Nanobody design against ribosomal protein uL13

The target was large ribosomal subunit protein uL13 from Thermosipho africanus: MARTLPIQKTTLLKKEEVKKDWYLINAEGQTLGRLATRIALVLMGKNKPNWTPHVDCGNFVVVINADKIKLTGKKWDQKIYYRHSGYPGGIKEFTARQLQQRNPEKLIQLAVKRMLPKTILGRKALKRLKIYAGSEHPHSAQKPIELNF

The starting nanobody, numbered sequentially along its chain, was: EVQLLESGGGEVQPGGSLRLSCAASGFTFSDYFMSWYRQAPGKQREWVSIIESPRFPFYAESVKGRFTISRDNAKNTLYLQMSSLRAEDTAVYYCARLDIDDGPIFGPDVYGYWGQGTLVTVKP

Predicted structure:
Amino acid sequence: MARTLPIQKTTLLKKEEVKKDWYLINAEGQTLGRLATRIALVLMGKNKPNWTPHVDCGNFVVVINADKIKLTGKKWDQKIYYRHSGYPGGIKEFTARQLQQRNPEKLIQLAVKRMLPKTILGRKALKRLKIYAGSEHPHSAQKPIELNF
Amino acid sequence: EVQLLESGGGEVQPGGSLRLSCAASGFTFSDYFMSWYRQAPGKQREWVSIIESPRFPFYAESVKGRFTISRDNAKNTLYLQMSSLRAEDTAVYYCARLDIDDGPIFGPDVYGYWGQGTLVTVKP
Repeated sequence: MARTLPIQKTTLLKKEEVKKDWYLINAEGQTLGRLATRIALVLMGKNKPNWTPHVDCGNFVVVINADKIKLTGKKWDQKIYYRHSGYPGGIKEFTARQLQQRNPEKLIQLAVKRMLPKTILGRKALKRLKIYAGSEHPHSAQKPIELNF
Repeated sequence: EVQLLESGGGEVQPGGSLRLSCAASGFTFSDYFMSWYRQAPGKQREWVSIIESPRFPFYAESVKGRFTISRDNAKNTLYLQMSSLRAEDTAVYYCARLDIDDGPIFGPDVYGYWGQGTLVTVKP
């Protein structure tokens, strides 16, 4: 999937006046719930004051160190996540611990998804979320702005 | 015991202003996202605004540009400055401390602690 578009240098002032913001959030040491809340609010553009009705106000969020989130001790084993495999009888249950071991990016994605509106806007916002288990990500060209909450 | 006490509601003309306050006690105020919700008669409760740090307030689209959320962590107080009020802003406004570990934040039913509410009436 293409993560960026080239910056246009032509004289299309309306498009060049629209700035898509990229943000970086380091997941290390953050609790899952607090992290997911911060991500959801940024994805929905709720931290931006700009209003222009014909302007894309959506934010991109890059999350690094997804493998280093913090859960309280009981919540590693008490939180249950479900995956639907698409087959009959294919719903699987995972504790947060199990899901973190298998796919730490998915744990954060599911937590954010449940906080977003169940609308087209919420689904589009989720597509702007880019999550990486380690400290590396392929979005350096977009120069994401690190958020320190 | 967690306590949230809203104040500042009342009647106002369209285009007017009100400032709501929420006095918080029984927990470390600065550790939590604090939020305002509202419930109009016969409607589900809806999210209005949320703040964790003073640098990052967030607003529902319906109130953006008209409402300002703020907090004073030294006084354990959450505020909502409302301006350009409209009839559709008439509602009971609730202060909430969110338990954000695994709950929705934009829906009508959010896990957390709630105050008793303060009524804001914008005359038709």

All structures and outcomes described here were predicted by computation, and none was checked by experiment.

1. The first candidate changed glutamate 52 to tyrosine in the binder's CDR2 and, in CDR3, aspartate 102 to serine, glycine 103 to proline and isoleucine 105 to leucine. Predicted binding was far weaker than for the starting design, which remained the incumbent. Glu52 had formed salt bridges with the target's Arg34 and Arg38, while Ile105 had rested against target Thr37 and Leu41. Tyrosine could not supply glutamate's charge, a plausible cost, but no reliable pose emerged and the swaps' effects could not be separated.

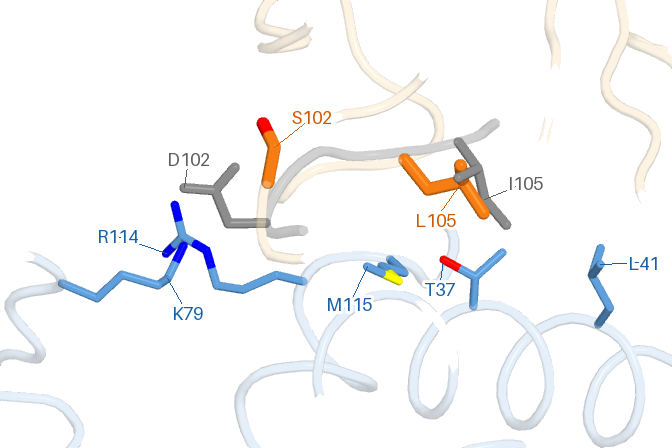
Isoleucine 105 to leucine and aspartate 102 to serine, with old side chains gray, new ones orange, and target Thr37, Leu41, Lys79, Arg114 and Met115 blue. Throughout, dashed lines are the polar contacts of just the one model drawn; the text goes by what most predictions agree on, which may be fewer bonds.

2. Swapping phenylalanine 58 to glutamate in CDR2 and aspartate 101 to glutamate in CDR3 made predicted affinity fall sharply. Phe58 had lain against target Leu41, Lys46 and Asn47, and Asp101 had made a salt bridge with target Lys75. The candidate could not be placed with confidence. A charge beside leucine, or a longer acid at position 101, might have been responsible.

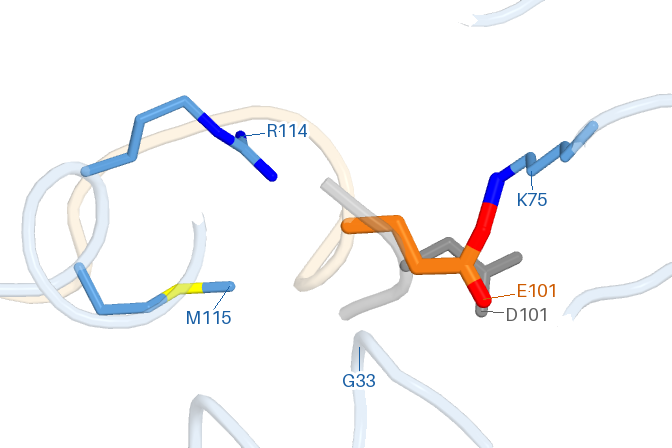
Aspartate 101 to glutamate, with target Gly33, Lys75, Arg114 and Met115.

3. The pairing of phenylalanine 58 to asparagine with isoleucine 105 to tyrosine was predicted to be severely damaging. Both original side chains had touched the target's Leu41, so the candidate may have disturbed the hydrophobic cover over that residue. Its pose was too uncertain to show which swap mattered.

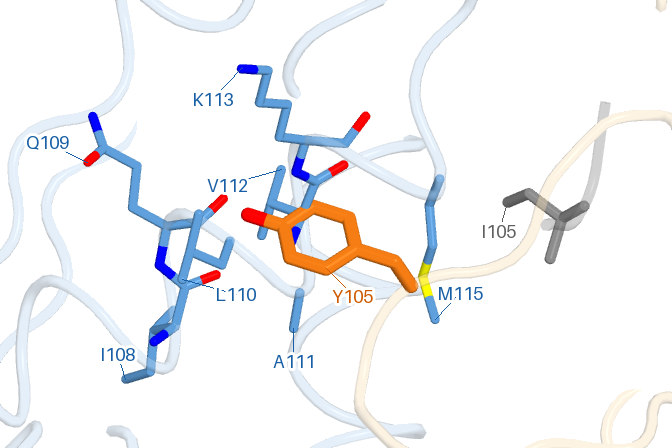
Isoleucine 105 to tyrosine, overlaid on the earlier pose, with target residues including Ala111, Val112 and Met115.

4. A lone CDR1 swap, phenylalanine 33 to valine, was predicted to impair binding greatly. The ring had leaned on Arg34 and Thr37 in a target helix. No dependable pose was found, but the short, branched valine probably could not reach across the same surface.

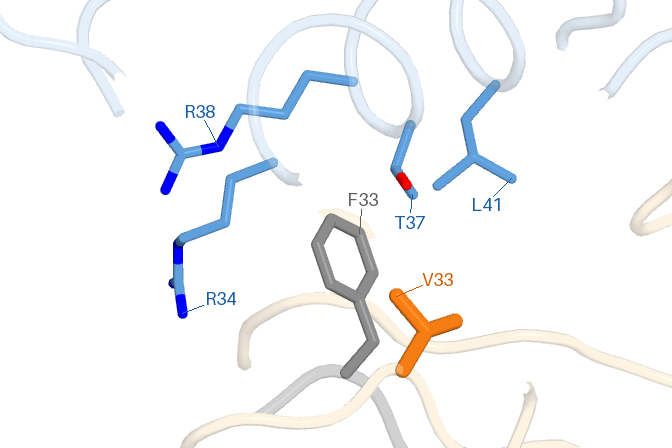
Phenylalanine 33 to valine, with target Arg34, Thr37, Arg38 and Leu41.

5. Changing aspartate 102 to tryptophan in CDR3 left predicted binding about the same. Aspartate had only grazed target Lys79 and Arg114. Tryptophan settled against target Lys75, but the binder's Asp101 lost its backbone hydrogen bond to target Lys79. Gain and loss may have cancelled, and the swap was not kept.

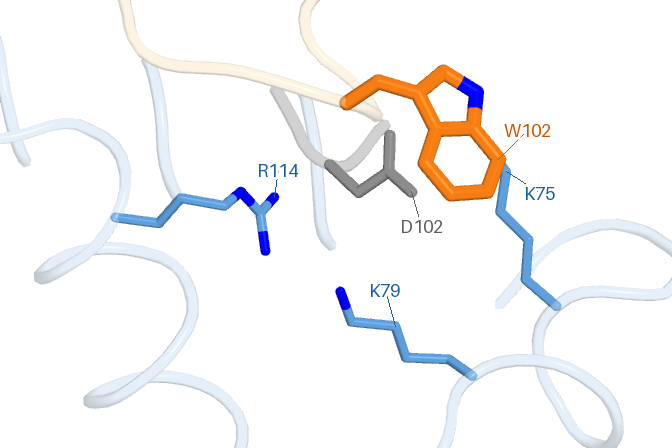
Aspartate 102 to tryptophan, with target Lys75, Lys79 and Arg114.

6. This candidate combined phenylalanine 56 to isoleucine and tyrosine 59 to aspartate in CDR2 with aspartate 101 to glutamine and proline 104 to leucine in CDR3. Predicted affinity fell steeply, and the arrangement of the complex was unresolved. Phe56 had nestled against target Leu147 and Phe149, and Asp101 had paired with target Lys75, whereas Tyr59 and Pro104 had made only glancing contact. Losing the ring, the charge or proline's rigidity could each have contributed.

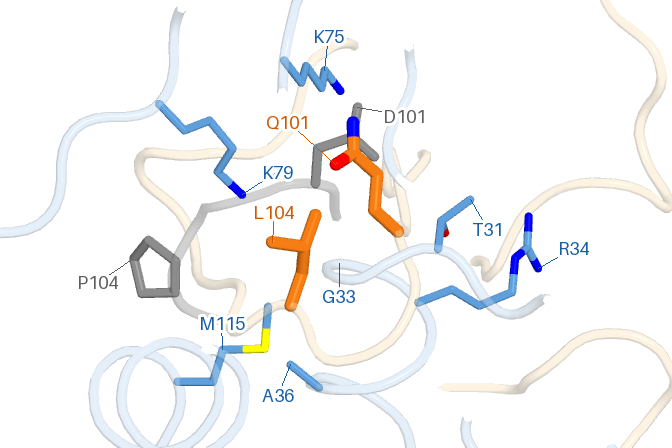
Proline 104 to leucine and aspartate 101 to glutamine, overlaid on the earlier pose, with target residues including Lys75, Lys79 and Met115.

7. With serine 53 to threonine in CDR2 and aspartate 102 to lysine in CDR3, predicted binding was stronger, and this candidate became the incumbent. Ser53 had lacked a steady partner, while Thr53 brushed target Phe149. Lys102 kept only a light touch on target Arg114, and the binder's Ile100 gained contact with target Thr37. These small changes did not clearly explain the gain or assign it to either swap, although position 102 evidently did not need an acid.

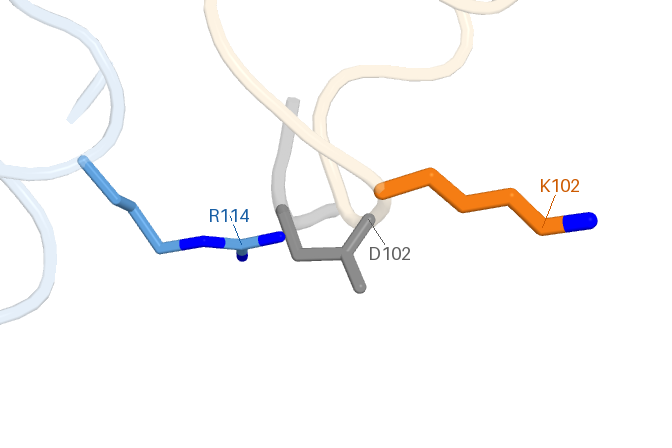
Aspartate 102 to lysine, with the earlier binder overlaid on the new pose and target Arg114 drawn.

8. Swapping phenylalanine 33 to histidine made predicted binding much weaker than the new incumbent's. No trustworthy pose showed what became of the contacts with target Arg34 and Thr37. Histidine kept a ring, but a smaller, more polar one. Together with the valine result, this suggested that the site needed both size and hydrophobicity.

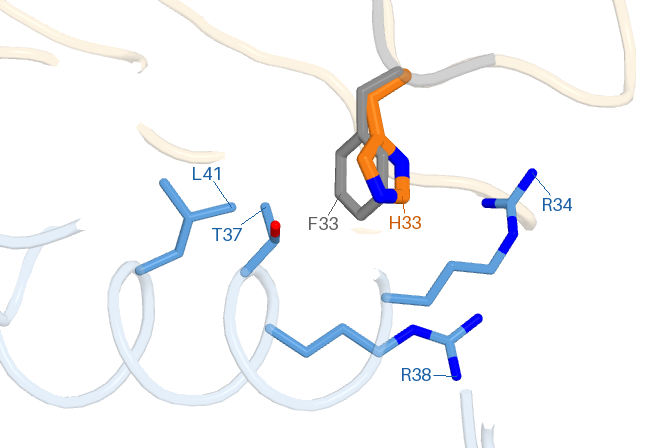
Phenylalanine 33 to histidine, overlaid on the earlier pose, with target Arg34, Thr37, Arg38 and Leu41.

9. Tried alone, phenylalanine 58 to asparagine was predicted to be tolerated, and the incumbent stayed. The ring had spanned target Leu41, Val42, Lys46 and Asn47. Asparagine still touched Leu41 and added a hydrogen bond to its backbone, perhaps offsetting the contacts lost here and at the binder's Trp47, Glu61 and Lys64. This cast suspicion on Tyr105 in candidate 3, although that candidate had a different parent.

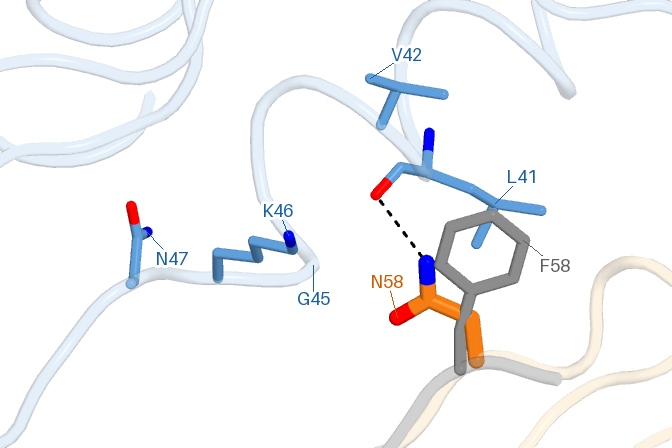
Phenylalanine 58 to asparagine, with target Leu41, Val42, Gly45, Lys46 and Asn47.

10. Changing glutamate 52 to phenylalanine was predicted to be highly damaging. The swap put a bulky, neutral ring where a carboxylate had engaged target Arg34 and Arg38, and no convincing pose remained. It echoed the tyrosine in candidate 1, now without accompanying swaps, and suggested that these arginines favored an acidic partner.

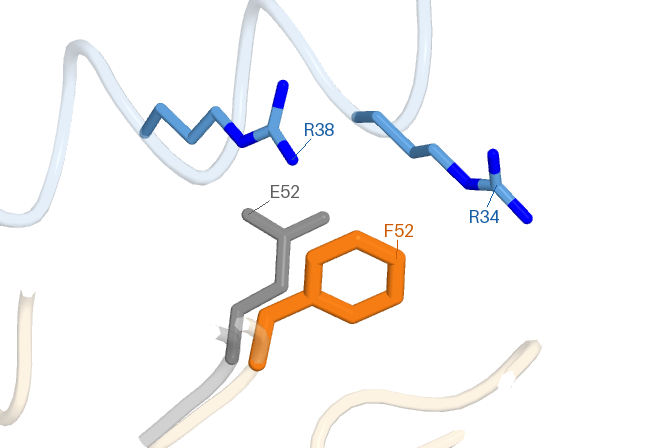
Glutamate 52 to phenylalanine, with target Arg34 and Arg38.

11. The next candidate carried phenylalanine 33 to tyrosine, phenylalanine 58 to valine, aspartate 101 to glutamate and lysine 102 to glutamate. Predicted affinity fell a long way, and the new contacts could not be established. The swaps added a hydroxyl to the ring beside target Arg34 and Thr37, shrank a side chain covering target Leu41, lengthened the acid facing target Lys75, and reversed a charge near target Arg114. None could be blamed individually.

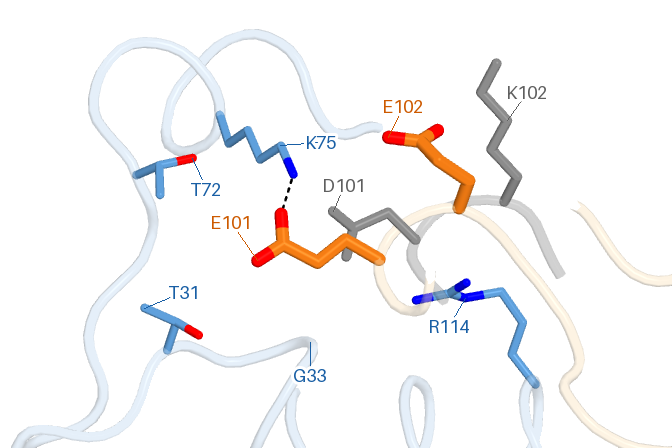
Aspartate 101 to glutamate and lysine 102 to glutamate, with target residues including Gly33, Lys75 and Arg114.

12. In CDR2, glutamate 52 to aspartate and arginine 55 to serine were joined by the CDR3 swaps leucine 98 to proline and phenylalanine 106 to leucine. The set was predicted to improve binding and passed into the incumbent. Asp52 kept the salt bridge to target Arg38 but not Arg34, and Ser55 gave up a hydrogen bond to the backbone of target Asn148. Position 98 had no steady target contact before or after. Leu106 stayed on target Leu41 while losing Met44 and Pro117. Elsewhere, framework Lys64 gained a hydrogen bond to the backbone of target Gly45, as the binder's Phe56 and Ile105 slipped off target Leu147 and Thr37, respectively. The contacts, mostly losses, did not account for the result.

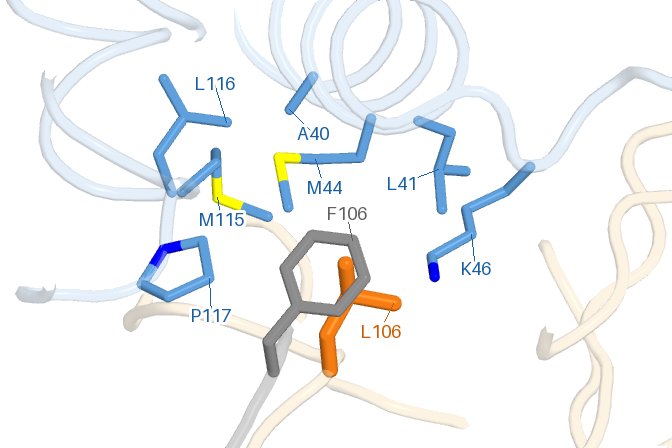
Phenylalanine 106 to leucine, with target residues including Leu41, Met44, Lys46 and Pro117.

13. Swapping isoleucine 50 to proline in CDR2 and glycine 103 to tyrosine in CDR3 gave far weaker predicted binding. Ile50 had pressed on target Leu41, and Gly103 had skimmed target Arg114 and Met115. Proline may have distorted the binder's backbone, or tyrosine may have crowded the loop, but there was no reliable pose to judge from.

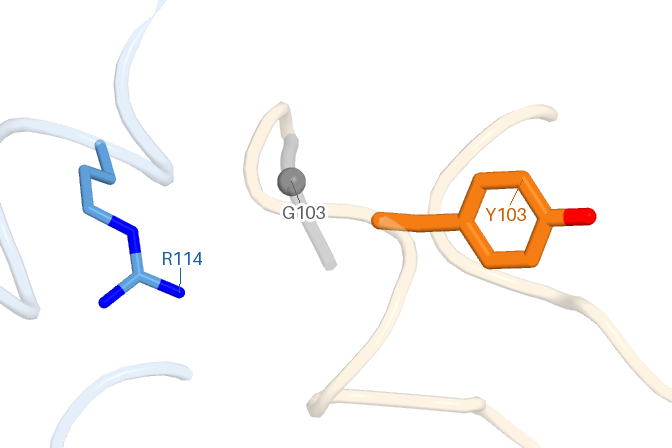
Glycine 103 to tyrosine, with target Arg114.

14. The CDR3 swap tyrosine 111 to alanine was predicted to be advantageous, and this candidate took over as incumbent. Neither side chain made steady contact with the target. However, the binder's Ile105 regained target Thr37 and formed a backbone-to-backbone hydrogen bond with target Met115. The benefit seemed indirect: removing a large ring may have let the loop settle more closely onto the target.

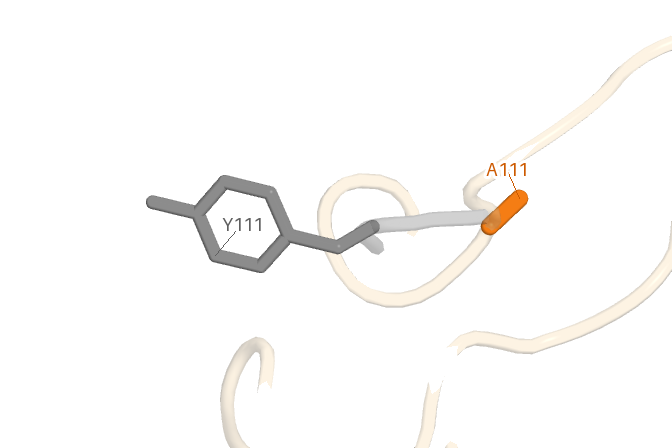
Tyrosine 111 to alanine, with no target residue near enough to draw.

15. Together, aspartate 101 to asparagine and glycine 103 to arginine were predicted to impair binding severely. Asn101 lost the salt bridge to target Lys75 and merely brushed target Arg114. Arg103 lay against that same arginine but brought its positive charge close to target Lys118, and the binder's Ile105 left target Thr37. Lost attraction and added repulsion were both plausible causes on this basic surface.

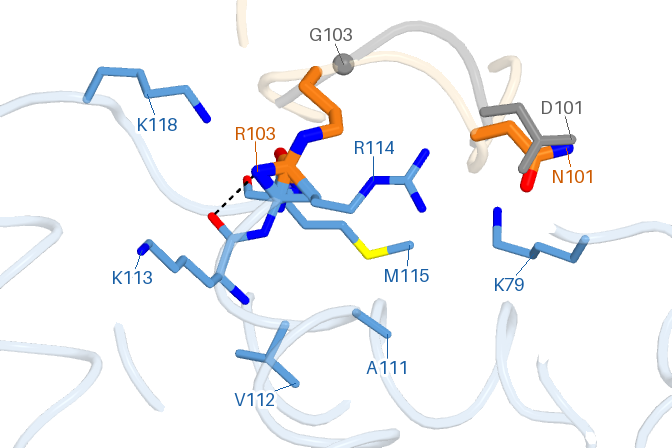
Glycine 103 to arginine and aspartate 101 to asparagine, with target residues including Lys79, Arg114 and Lys118.

16. With isoleucine 100 to proline in CDR3, predicted affinity fell, and the incumbent was retained. Proline kept the contact with target Gly33 and added Met115, while the binder's Asp101 switched its salt bridge from target Lys75 to Arg114. The binder's Tyr59 and Lys64 lost hydrogen bonds to the target backbone at Lys46 and Gly45, respectively. A stiffer loop may have shifted the whole binder, trading distant contacts for local ones.

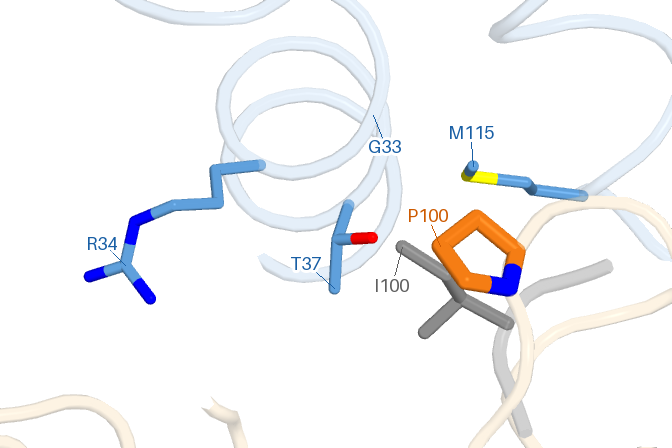
Isoleucine 100 to proline, with target Gly33, Arg34, Thr37 and Met115.

The best design was candidate 14, which differed from the start by Asp52, Thr53, Ser55, Pro98, Lys102, Leu106 and Ala111. Its predicted binding was far stronger than the starting design's, although confidence in the modelled interface was only moderate.

Its sequence was: EVQLLESGGGEVQPGGSLRLSCAASGFTFSDYFMSWYRQAPGKQREWVSIIDTPSFPFYAESVKGRFTISRDNAKNTLYLQMSSLRAEDTAVYYCARPDIDKGPILGPDVAGYWGQGTLVTVKP

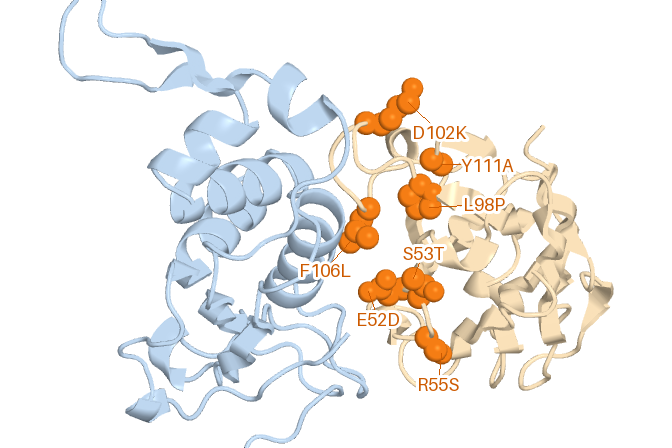
The whole final complex, with the target pale blue, the binder pale orange and the side chains that differ from the start as orange spheres.

The predictions favored hydrophobic cover over the target's Thr37 and Leu41, flanked by acids facing its basic residues. The binder's Ile50, Phe58, Ile105 and Leu106 surrounded target Leu41, with asparagine also tolerated at 58. Phenylalanine suited binder position 33, against target Arg34 and Thr37, and binder Phe56 met target Phe149. Binder position 52 called for an acid, and in the final model Asp52 reached both target Arg34 and Arg38. At binder position 101, aspartate paired with target Lys75; every replacement fared poorly, though always alongside other swaps. Hydrogen bonds from the binder's Tyr59, Lys64 and Ile105 to the target backbone supported this core, and a small residue at binder position 111 appeared to help from outside the interface.

Binder position 102 accepted quite different side chains and looked open to exploration. The predictions argued against a smaller or more polar residue at 33, an aromatic in place of the acid at 52, and proline at 100. On the weaker evidence of combined swaps, they also discouraged proline at 50, tyrosine at 105, and replacing Gly103, including with a positive charge near the target's Lys118.